Substitutions in a nanobody against a bacterial cupin-type domain

The target is a bacterial protein annotated as containing a mannose-6-phosphate isomerase type II C-terminal domain. The site spans strands bearing L62, E64, E69, I71, R87 and T89, along with loop residues including G39 to S43, R60, T91, S93, K94 and D117 to Y119.

Target sequence: MEKEMEKDVRPWGNFVVLGSFISSDGTQVVIKKITVNPGARLSLQSHQKRAENWVRVAGRGLAEVDGREVILKEGQSVFVPVGIKHRLTNTSSKEELVIIEVATGDFDESDIERFADDYGRLD

The starting binder is a 118-residue nanobody: QVQLVESGGGLVQAGGSLRLSCAASGSTSNIFLMGWYRQAPGKQRDFLAVITSRGVIDYADSVKGRFTISRDNAKNTAYLQMNSLKVEDTAVYYCAALDRRRNKLDYWGQGTQVTVSS

Modelled complex:
Amino acid sequence: MEKEMEKDVRPWGNFVVLGSFISSDGTQVVIKKITVNPGARLSLQSHQKRAENWVRVAGRGLAEVDGREVILKEGQSVFVPVGIKHRLTNTSSKEELVIIEVATGDFDESDIERFADDYGRLD
Amino acid sequence: QVQLVESGGGLVQAGGSLRLSCAASGSTSNIFLMGWYRQAPGKQRDFLAVITSRGVIDYADSVKGRFTISRDNAKNTAYLQMNSLKVEDTAVYYCAALDRRRNKLDYWGQGTQVTVSS
Repeated sequence: MEKEMEKDVRPWGNFVVLGSFISSDGTQVVIKKITVNPGARLSLQSHQKRAENWVRVAGRGLAEVDGREVILKEGQSVFVPVGIKHRLTNTSSKEELVIIEVATGDFDESDIERFADDYGRLD
Repeated sequence: QVQLVESGGGLVQAGGSLRLSCAASGSTSNIFLMGWYRQAPGKQRDFLAVITSRGVIDYADSVKGRFTISRDNAKNTAYLQMNSLKVEDTAVYYCAALDRRRNKLDYWGQGTQVTVSS
């Protein structure tokens, strides 16, 4: 089943777009499964036209949102407002961190500003 | 370049306590997160606790309530207070650190042995 979905591989792990739709008010909704390798983290980034909600479904980690650190806990969601700097970190040395992301707004993959990224993708 | 040195390990009877220290040296001004991990014989290195430079803390469920992580940012040192020790806590304990600009948890100490006897 996972091989039938488009997987986008990144230095820190991968993501899979699980689905998308347009809500009745015209807002685009995109749902992703994000998998972060042990000990890895994403670039510090922001998006100008979309917000995100994160729910941890496996593993262990933390989120940075607007300079605040939030431990990813079962039963909680983490909201990332439009324009706000954010980053996910997997604090496990052996297990994957798995997040479901619900993005809402005007979705464009090129809508990204990176502020810290040792993978060579800054600016 | 960050070097991490653990200390405070040793032999202790079950029910006892130990306090581990991890001193960071070198280019320490950008350390975001420090943490403790352990590796029992034949097992993978496992998460115990992390603390950020702002004092945000997470624990593994297996040690919550028995272990306390703390940090002195001025000394670039993290501590692990281990109480109510069990034989199952026997392992090599490793300190780790994450720099604000790095994308991996890739600064590790050499480890310190903790042995809990019944």

Residues are numbered sequentially along each chain, without an antibody numbering scheme. All structures and binding outcomes here are computed, and none has been tested experimentally. Each trial makes substitutions in the binder and is compared with the reference, the best design so far, which at first is the starting nanobody.

Trial 1. R101->D reverses a charge in CDR3, where the arginine only grazes the target's R41 and D118. According to the prediction, it makes the binder no better or worse at holding the target. The aspartate finds no lasting contact, so this side chain probably matters little to the interface. The reference is unchanged.

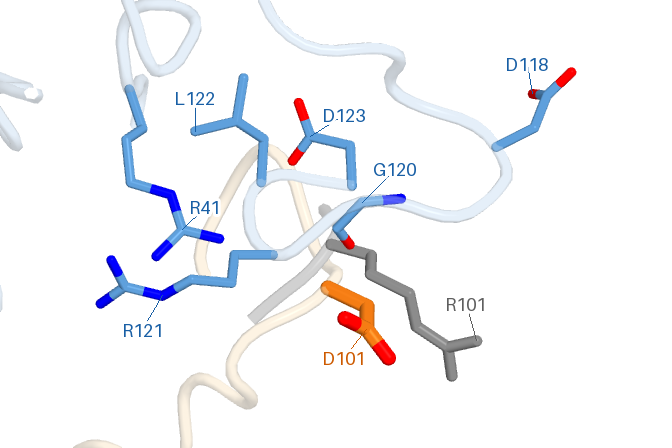
R101->D near target R41 and D118, with the old side chain in gray, the new one in orange and target residues in blue. The close-ups each come from a single predicted structure, whose polar contacts are dashed; the description keeps to bonds found in a majority of the models.

Trial 2. V56->I + L98->M + R102->Y spans two loops. In CDR2, V56 rests against target E69 and I71. In CDR3, L98 lies on target R41, and the backbone of R102 hydrogen-bonds to target R41 and D118. The predicted binding call is a loss. All these contacts survive, and M98 also reaches target T89, so the contacts do not explain the decline. None of the three is kept.

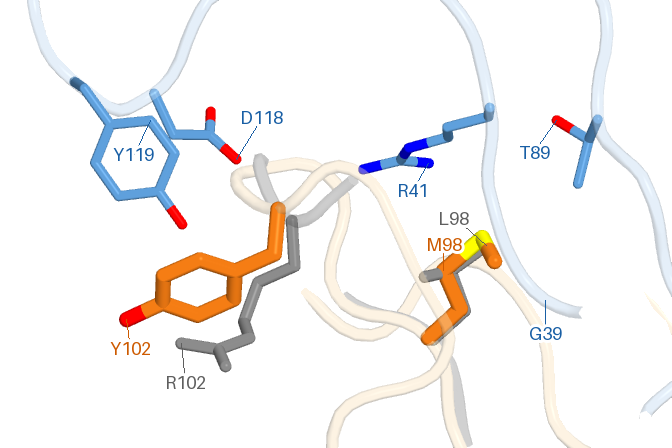
R102->Y and L98->M with target G39, R41, T89, D118 and Y119.

Trial 3. Y59->W enlarges a CDR2 residue whose backbone hydrogen-bonds to target R60. Introduced into the binder, it gives a predicted affinity that is severely compromised, and the complex can no longer be modelled reliably. Tryptophan has the same backbone as tyrosine, so the effect may be indirect, with the larger ring disturbing the nanobody around CDR2. The reference keeps Y59.

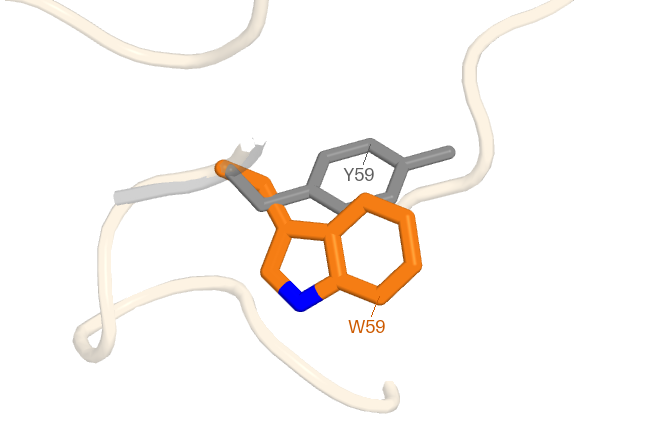
Y59->W, with no target residue near enough to be drawn.

Trial 4. N103->Y alters a CDR3 residue that pairs backbone to backbone with target R41, nestles against D118 and Y119, and makes a further backbone hydrogen bond to Y119. In the presence of the tyrosine, predicted binding appears diminished. The hydrogen bonds vanish, leaving only contact with target D118. The ring is probably too bulky to let the two backbones approach, and N103 stays.

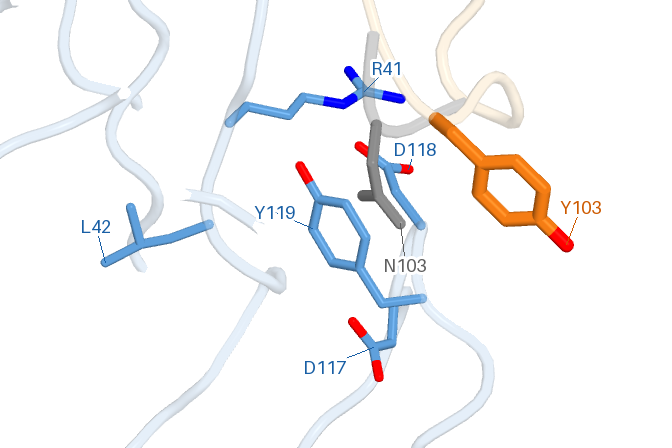
N103->Y among target R41, L42, D117, D118 and Y119.

Trial 5. L105->T changes a CDR3 leucine that lies against target G39 and shares a backbone hydrogen bond with it. According to the prediction, the binder becomes much worse at holding the target, with no dependable docking position. Glycine leaves its backbone exposed for a neighbor to cover. Threonine, shorter, polar and branched next to the main chain, may cover it poorly or shift the pairing. L105 stays.

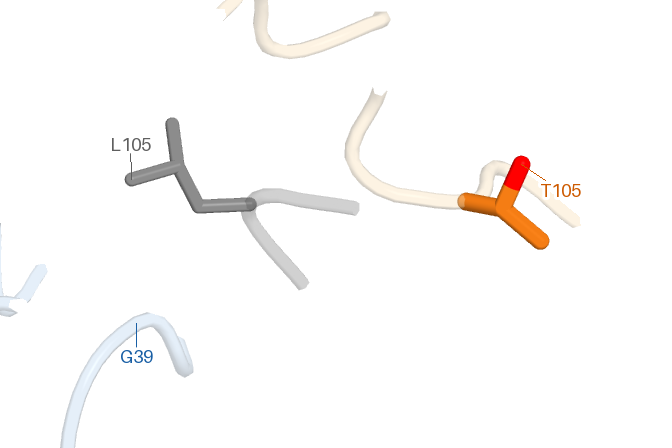
L105->T beside target G39, with the variant overlaid on the reference pose.

Trial 6. In I57->G + D99->Y + L105->M, the CDR2 isoleucine only brushes target I71, the backbone of CDR3's D99 hydrogen-bonds to target R41, and L105 sits on target G39. The predicted binding call is a large loss, and the binder's placement becomes uncertain. Glycine could loosen CDR2, while either of the other substitutions could disturb the CDR3 backbone bonds. Their effects cannot be separated, and all are dropped.

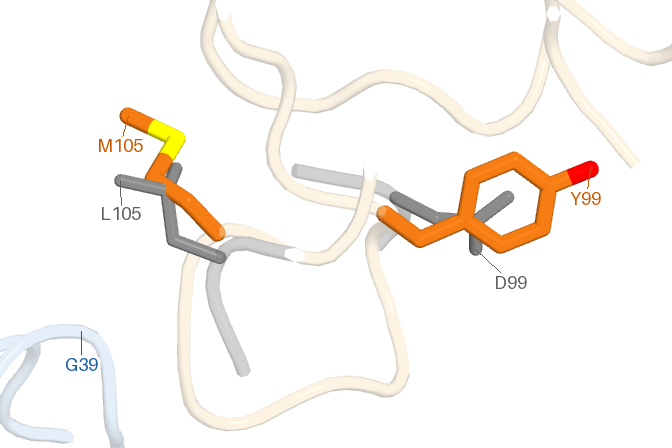
L105->M and D99->Y with target G39, overlaid on the reference pose.

Trial 7. V56->L + D58->Q + K104->R involves two CDR2 contacts: V56 on target E69 and I71, and D58, which forms a salt bridge with target R60 and touches I71. K104 in CDR3 skims target G39 and A40. Together they give a modelled affinity that is sharply reduced, with no trustworthy structure of the complex. Neutral glutamine cannot form the salt bridge, which is a plausible but unisolated cause. The reference stands.

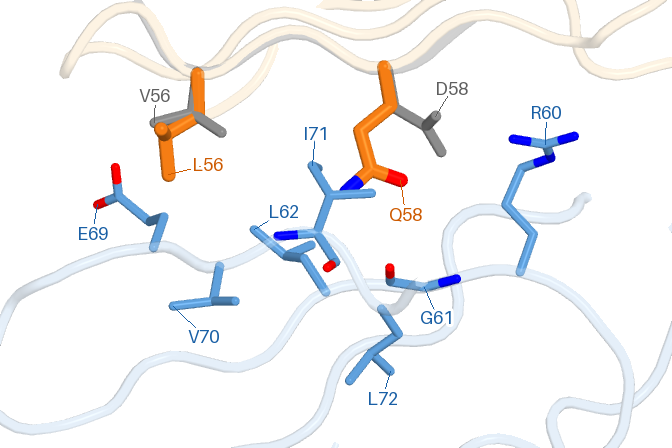
D58->Q and V56->L near target R60, L62, E69 and I71, overlaid on the reference pose.

Trial 8. F32->L + R54->Y + I57->P replaces a CDR1 ring that lies across target L62, E64 and E69. It also replaces two CDR2 residues in light contact, R54 with target G67 and E69, and I57 with target I71. With these present, predicted binding appears greatly diminished, and no convincing arrangement emerges. Proline removes a backbone hydrogen-bond donor and could distort the CDR2 strand, though the other two may contribute. None is retained.

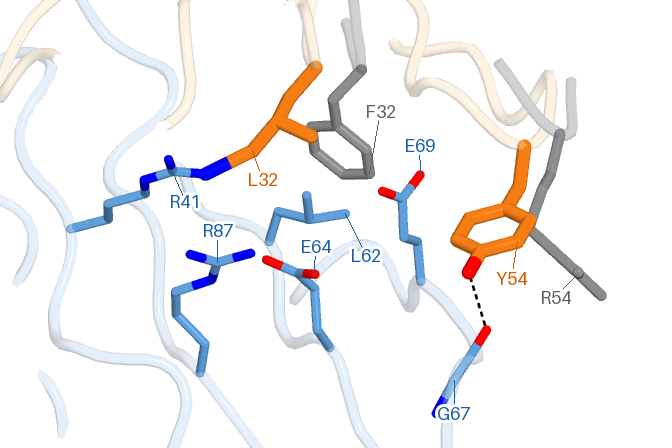
F32->L and R54->Y with target L62, E64, G67 and E69.

Trial 9. I57->P + D58->E + R101->K changes the binder's salt-bridge partner for target R60, plus two residues with marginal contacts, I57 at target I71 and R101 at target R41 and D118. According to the prediction, the binder holds the target far less well and cannot be placed with confidence. Position 101 has already tolerated a charge reversal, so suspicion falls on the proline or on glutamate's extra length. The reference is unchanged.

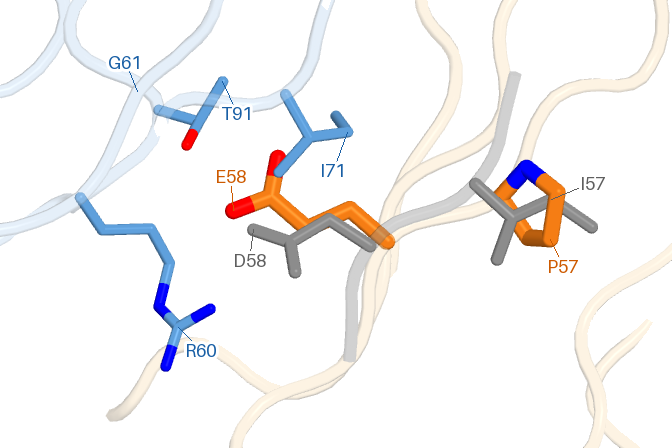
D58->E and I57->P near target R60, I71 and T91, overlaid on the reference pose.

Trial 10. R54->G removes a CDR2 side chain that makes only glancing contact with target G67 and E69. The predicted binding call is a large loss, with no reliable model of the complex. Such slight contacts do not account for this. Glycine may make the loop too flexible, or the arginine may offer a longer-range attraction to acidic E69. The substitution is discarded.

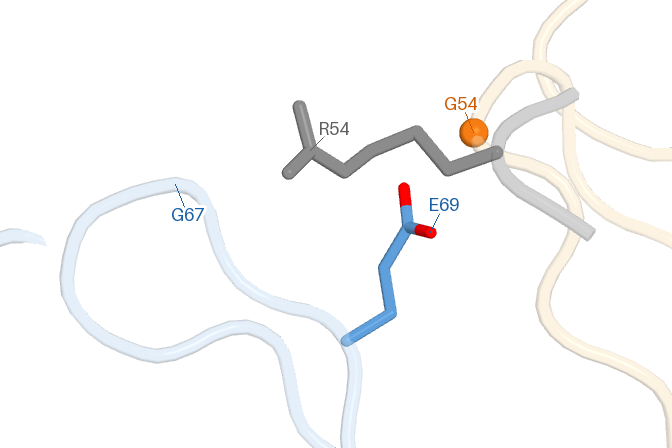
R54->G next to target G67 and E69.

Trial 11. R54->H + Y59->V + K104->R revisits three positions: R54 at the edge of target G67 and E69, Y59 with its backbone bond to target R60, and K104 close to target G39 and A40. Introduced into the binder, they give a predicted affinity that is improved.

H54 hydrogen-bonds to target E69 and rests against it. R104 hydrogen-bonds to the backbone of target P38 and lies on A40, while binder W108 gains contact with target S93. V59 scarcely touches target R60. The new polar contacts probably outweigh that lost bond, though no single substitution can be credited. K104->R was also part of trial 7, so its partners evidently matter. This design becomes the reference.

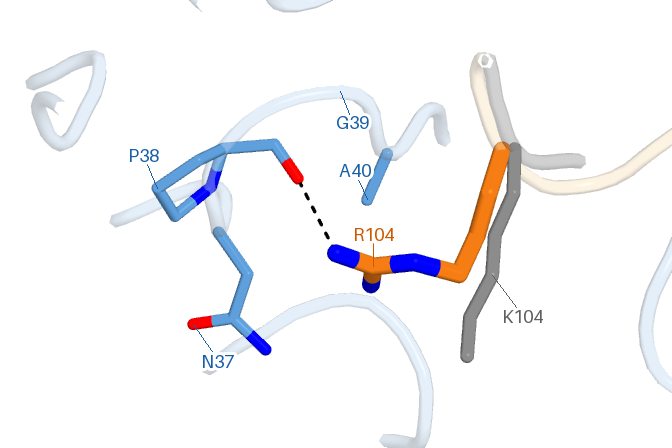
K104->R with target N37, P38, G39 and A40.

Trial 12. L33->A + T52->S shortens two side chains. L33 in CDR1 lightly touches target L62 and T91, and T52 in CDR2 both hydrogen-bonds to target E69 and presses against it. In their presence, predicted binding appears much weaker, and the binder has no well-defined position. Serine keeps the hydroxyl, so the cost may lie in lost nonpolar bulk, either at the interface or supporting the loops. Neither is kept.

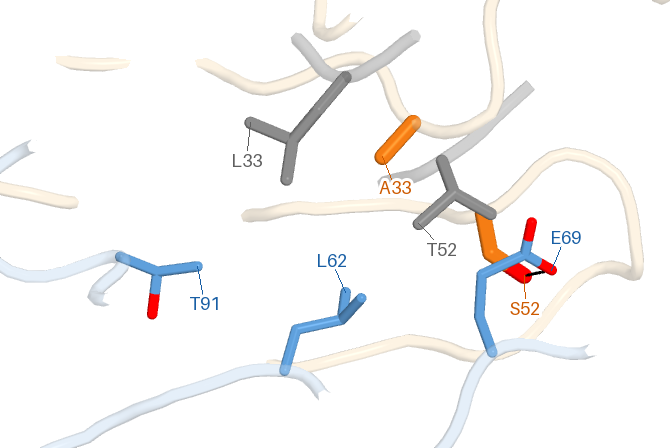
T52->S and L33->A with target L62, E69 and T91.

Trial 13. D58->S + R104->L removes two charges. D58 pairs with target R60 and touches I71, while R104 bonds to the backbone of target P38 and lies on A40. According to the prediction, the binder is far worse at holding the target, and no credible docking results. Serine cannot make a salt bridge and leucine's side chain cannot donate a hydrogen bond, so either loss could be responsible. The reference stands.

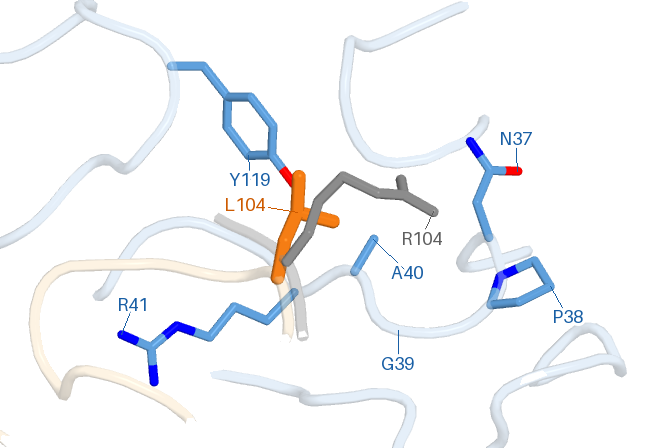
R104->L near target P38, G39 and A40, overlaid on the reference pose.

Trial 14. R100->E reverses the charge of a CDR3 residue whose backbone hydrogen-bonds to target R41. The predicted binding call is a gain. E100 keeps the same bond and adds no contact, so the likely reason is electrostatic: target R41 and R87 are nearby, and an acid should suit them better than another arginine. E100 is carried into the new reference.

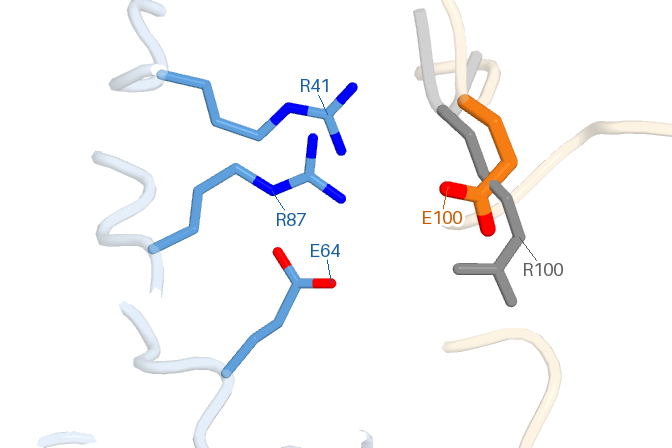
R100->E with target R41, E64 and R87.

Trial 15. L98->H + R104->K + L105->I falls wholly within CDR3. L98 rests on target R41, and L105 pairs with target G39. R104 lies on target A40 and now bonds to the backbones of both P11 and P38. The resulting affinity is predicted to be heavily compromised, and the modelled complex is unreliable. Lysine was tolerated at 104 in the starting design, making the other two likelier causes. Isoleucine branches near the backbone, like the threonine of trial 5, and histidine is more polar than leucine. All three are dropped.

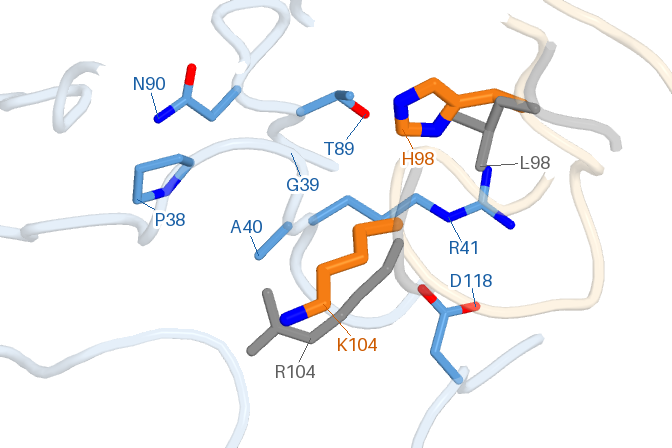
R104->K and L98->H with target P38, G39, A40, R41 and T89.

Trial 16. F32->D + L98->F replaces the CDR1 ring lying on target L62, E64 and E69, and the CDR3 leucine on target R41. In the presence of this pair, predicted binding appears enhanced. D32 forms salt bridges with target R41 and R87, despite sitting near the like-charged E64, and F98 spreads across target G39, R41 and T89.

The binder's other residues adjust: L33 settles on target L62, N103 adds contact with R41, and the backbone bond of E100 moves from R41 to R87. Binder V50 leaves target T91, and R102 loses its bond to R41. Charge pairing and broader packing may both help, but neither is tested alone. Both substitutions are kept.

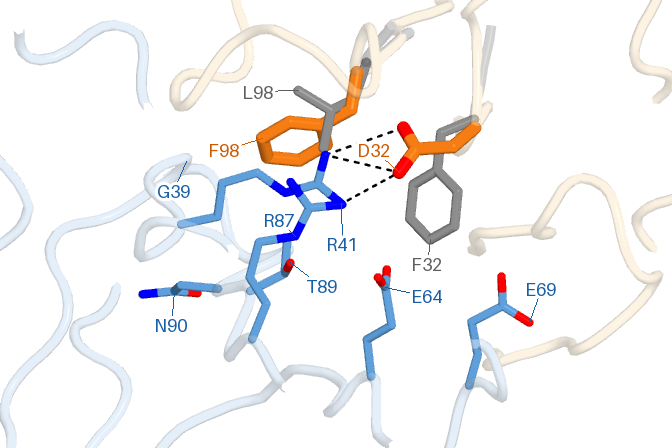
F32->D and L98->F with target G39, R41, E64, R87 and T89.

The best design is that of trial 16, carrying F32->D + R54->H + Y59->V + L98->F + R100->E + K104->R. It is predicted to bind far better than the starting nanobody, and its interface is modelled with confidence.

Final sequence: QVQLVESGGGLVQAGGSLRLSCAASGSTSNIDLMGWYRQAPGKQRDFLAVITSHGVIDVADSVKGRFTISRDNAKNTAYLQMNSLKVEDTAVYYCAAFDERRNRLDYWGQGTQVTVSS

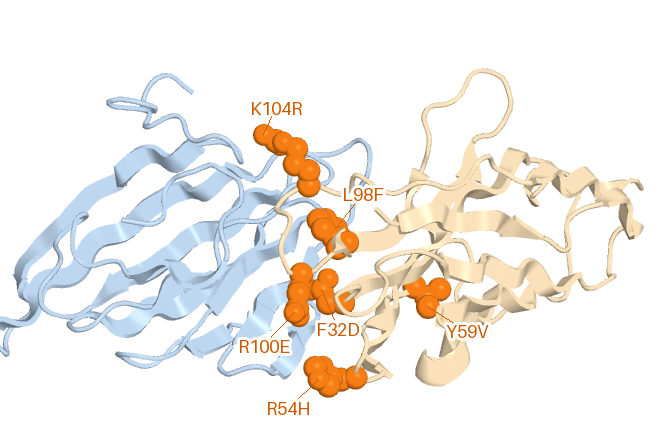
The final complex, with the target in pale blue, the binder in pale orange and side chains that differ from the start as orange spheres.

The predictions favor a binder that matches this target's charges patch by patch. Target R41 and R87 suit acids at binder positions 32 and 100, with an aromatic ring at 98 lying over R41 and T89. Target R60 pairs with binder D58, and every design replacing that aspartate fares much worse, though always with other substitutions present. Around target E69, the favored set is a threonine at 52, a hydrogen-bonding histidine at 54 and a small hydrophobe at 56.

Along the target's G39 to R41 loop, the predictions favor preserving backbone pairing through a compact asparagine at 103 and a leucine at 105, with arginine at 104 reaching for the target's backbone. The binder's framework residues Y37, Q44, R45, D46 and F47 hold the target's T91 to K94 loop in both the first and final models, but are never varied.

The single substitutions argue against bulky rings at 103, tryptophan at 59, threonine at 105 and glycine at 54. Glycine or proline at 57 and the paired shortening of 33 and 52 also look unfavorable, on evidence from combinations only. Light contact does not guarantee that a position is free to change: 101 accepts a charge reversal, whereas removing the side chain at 54 brings a large predicted loss.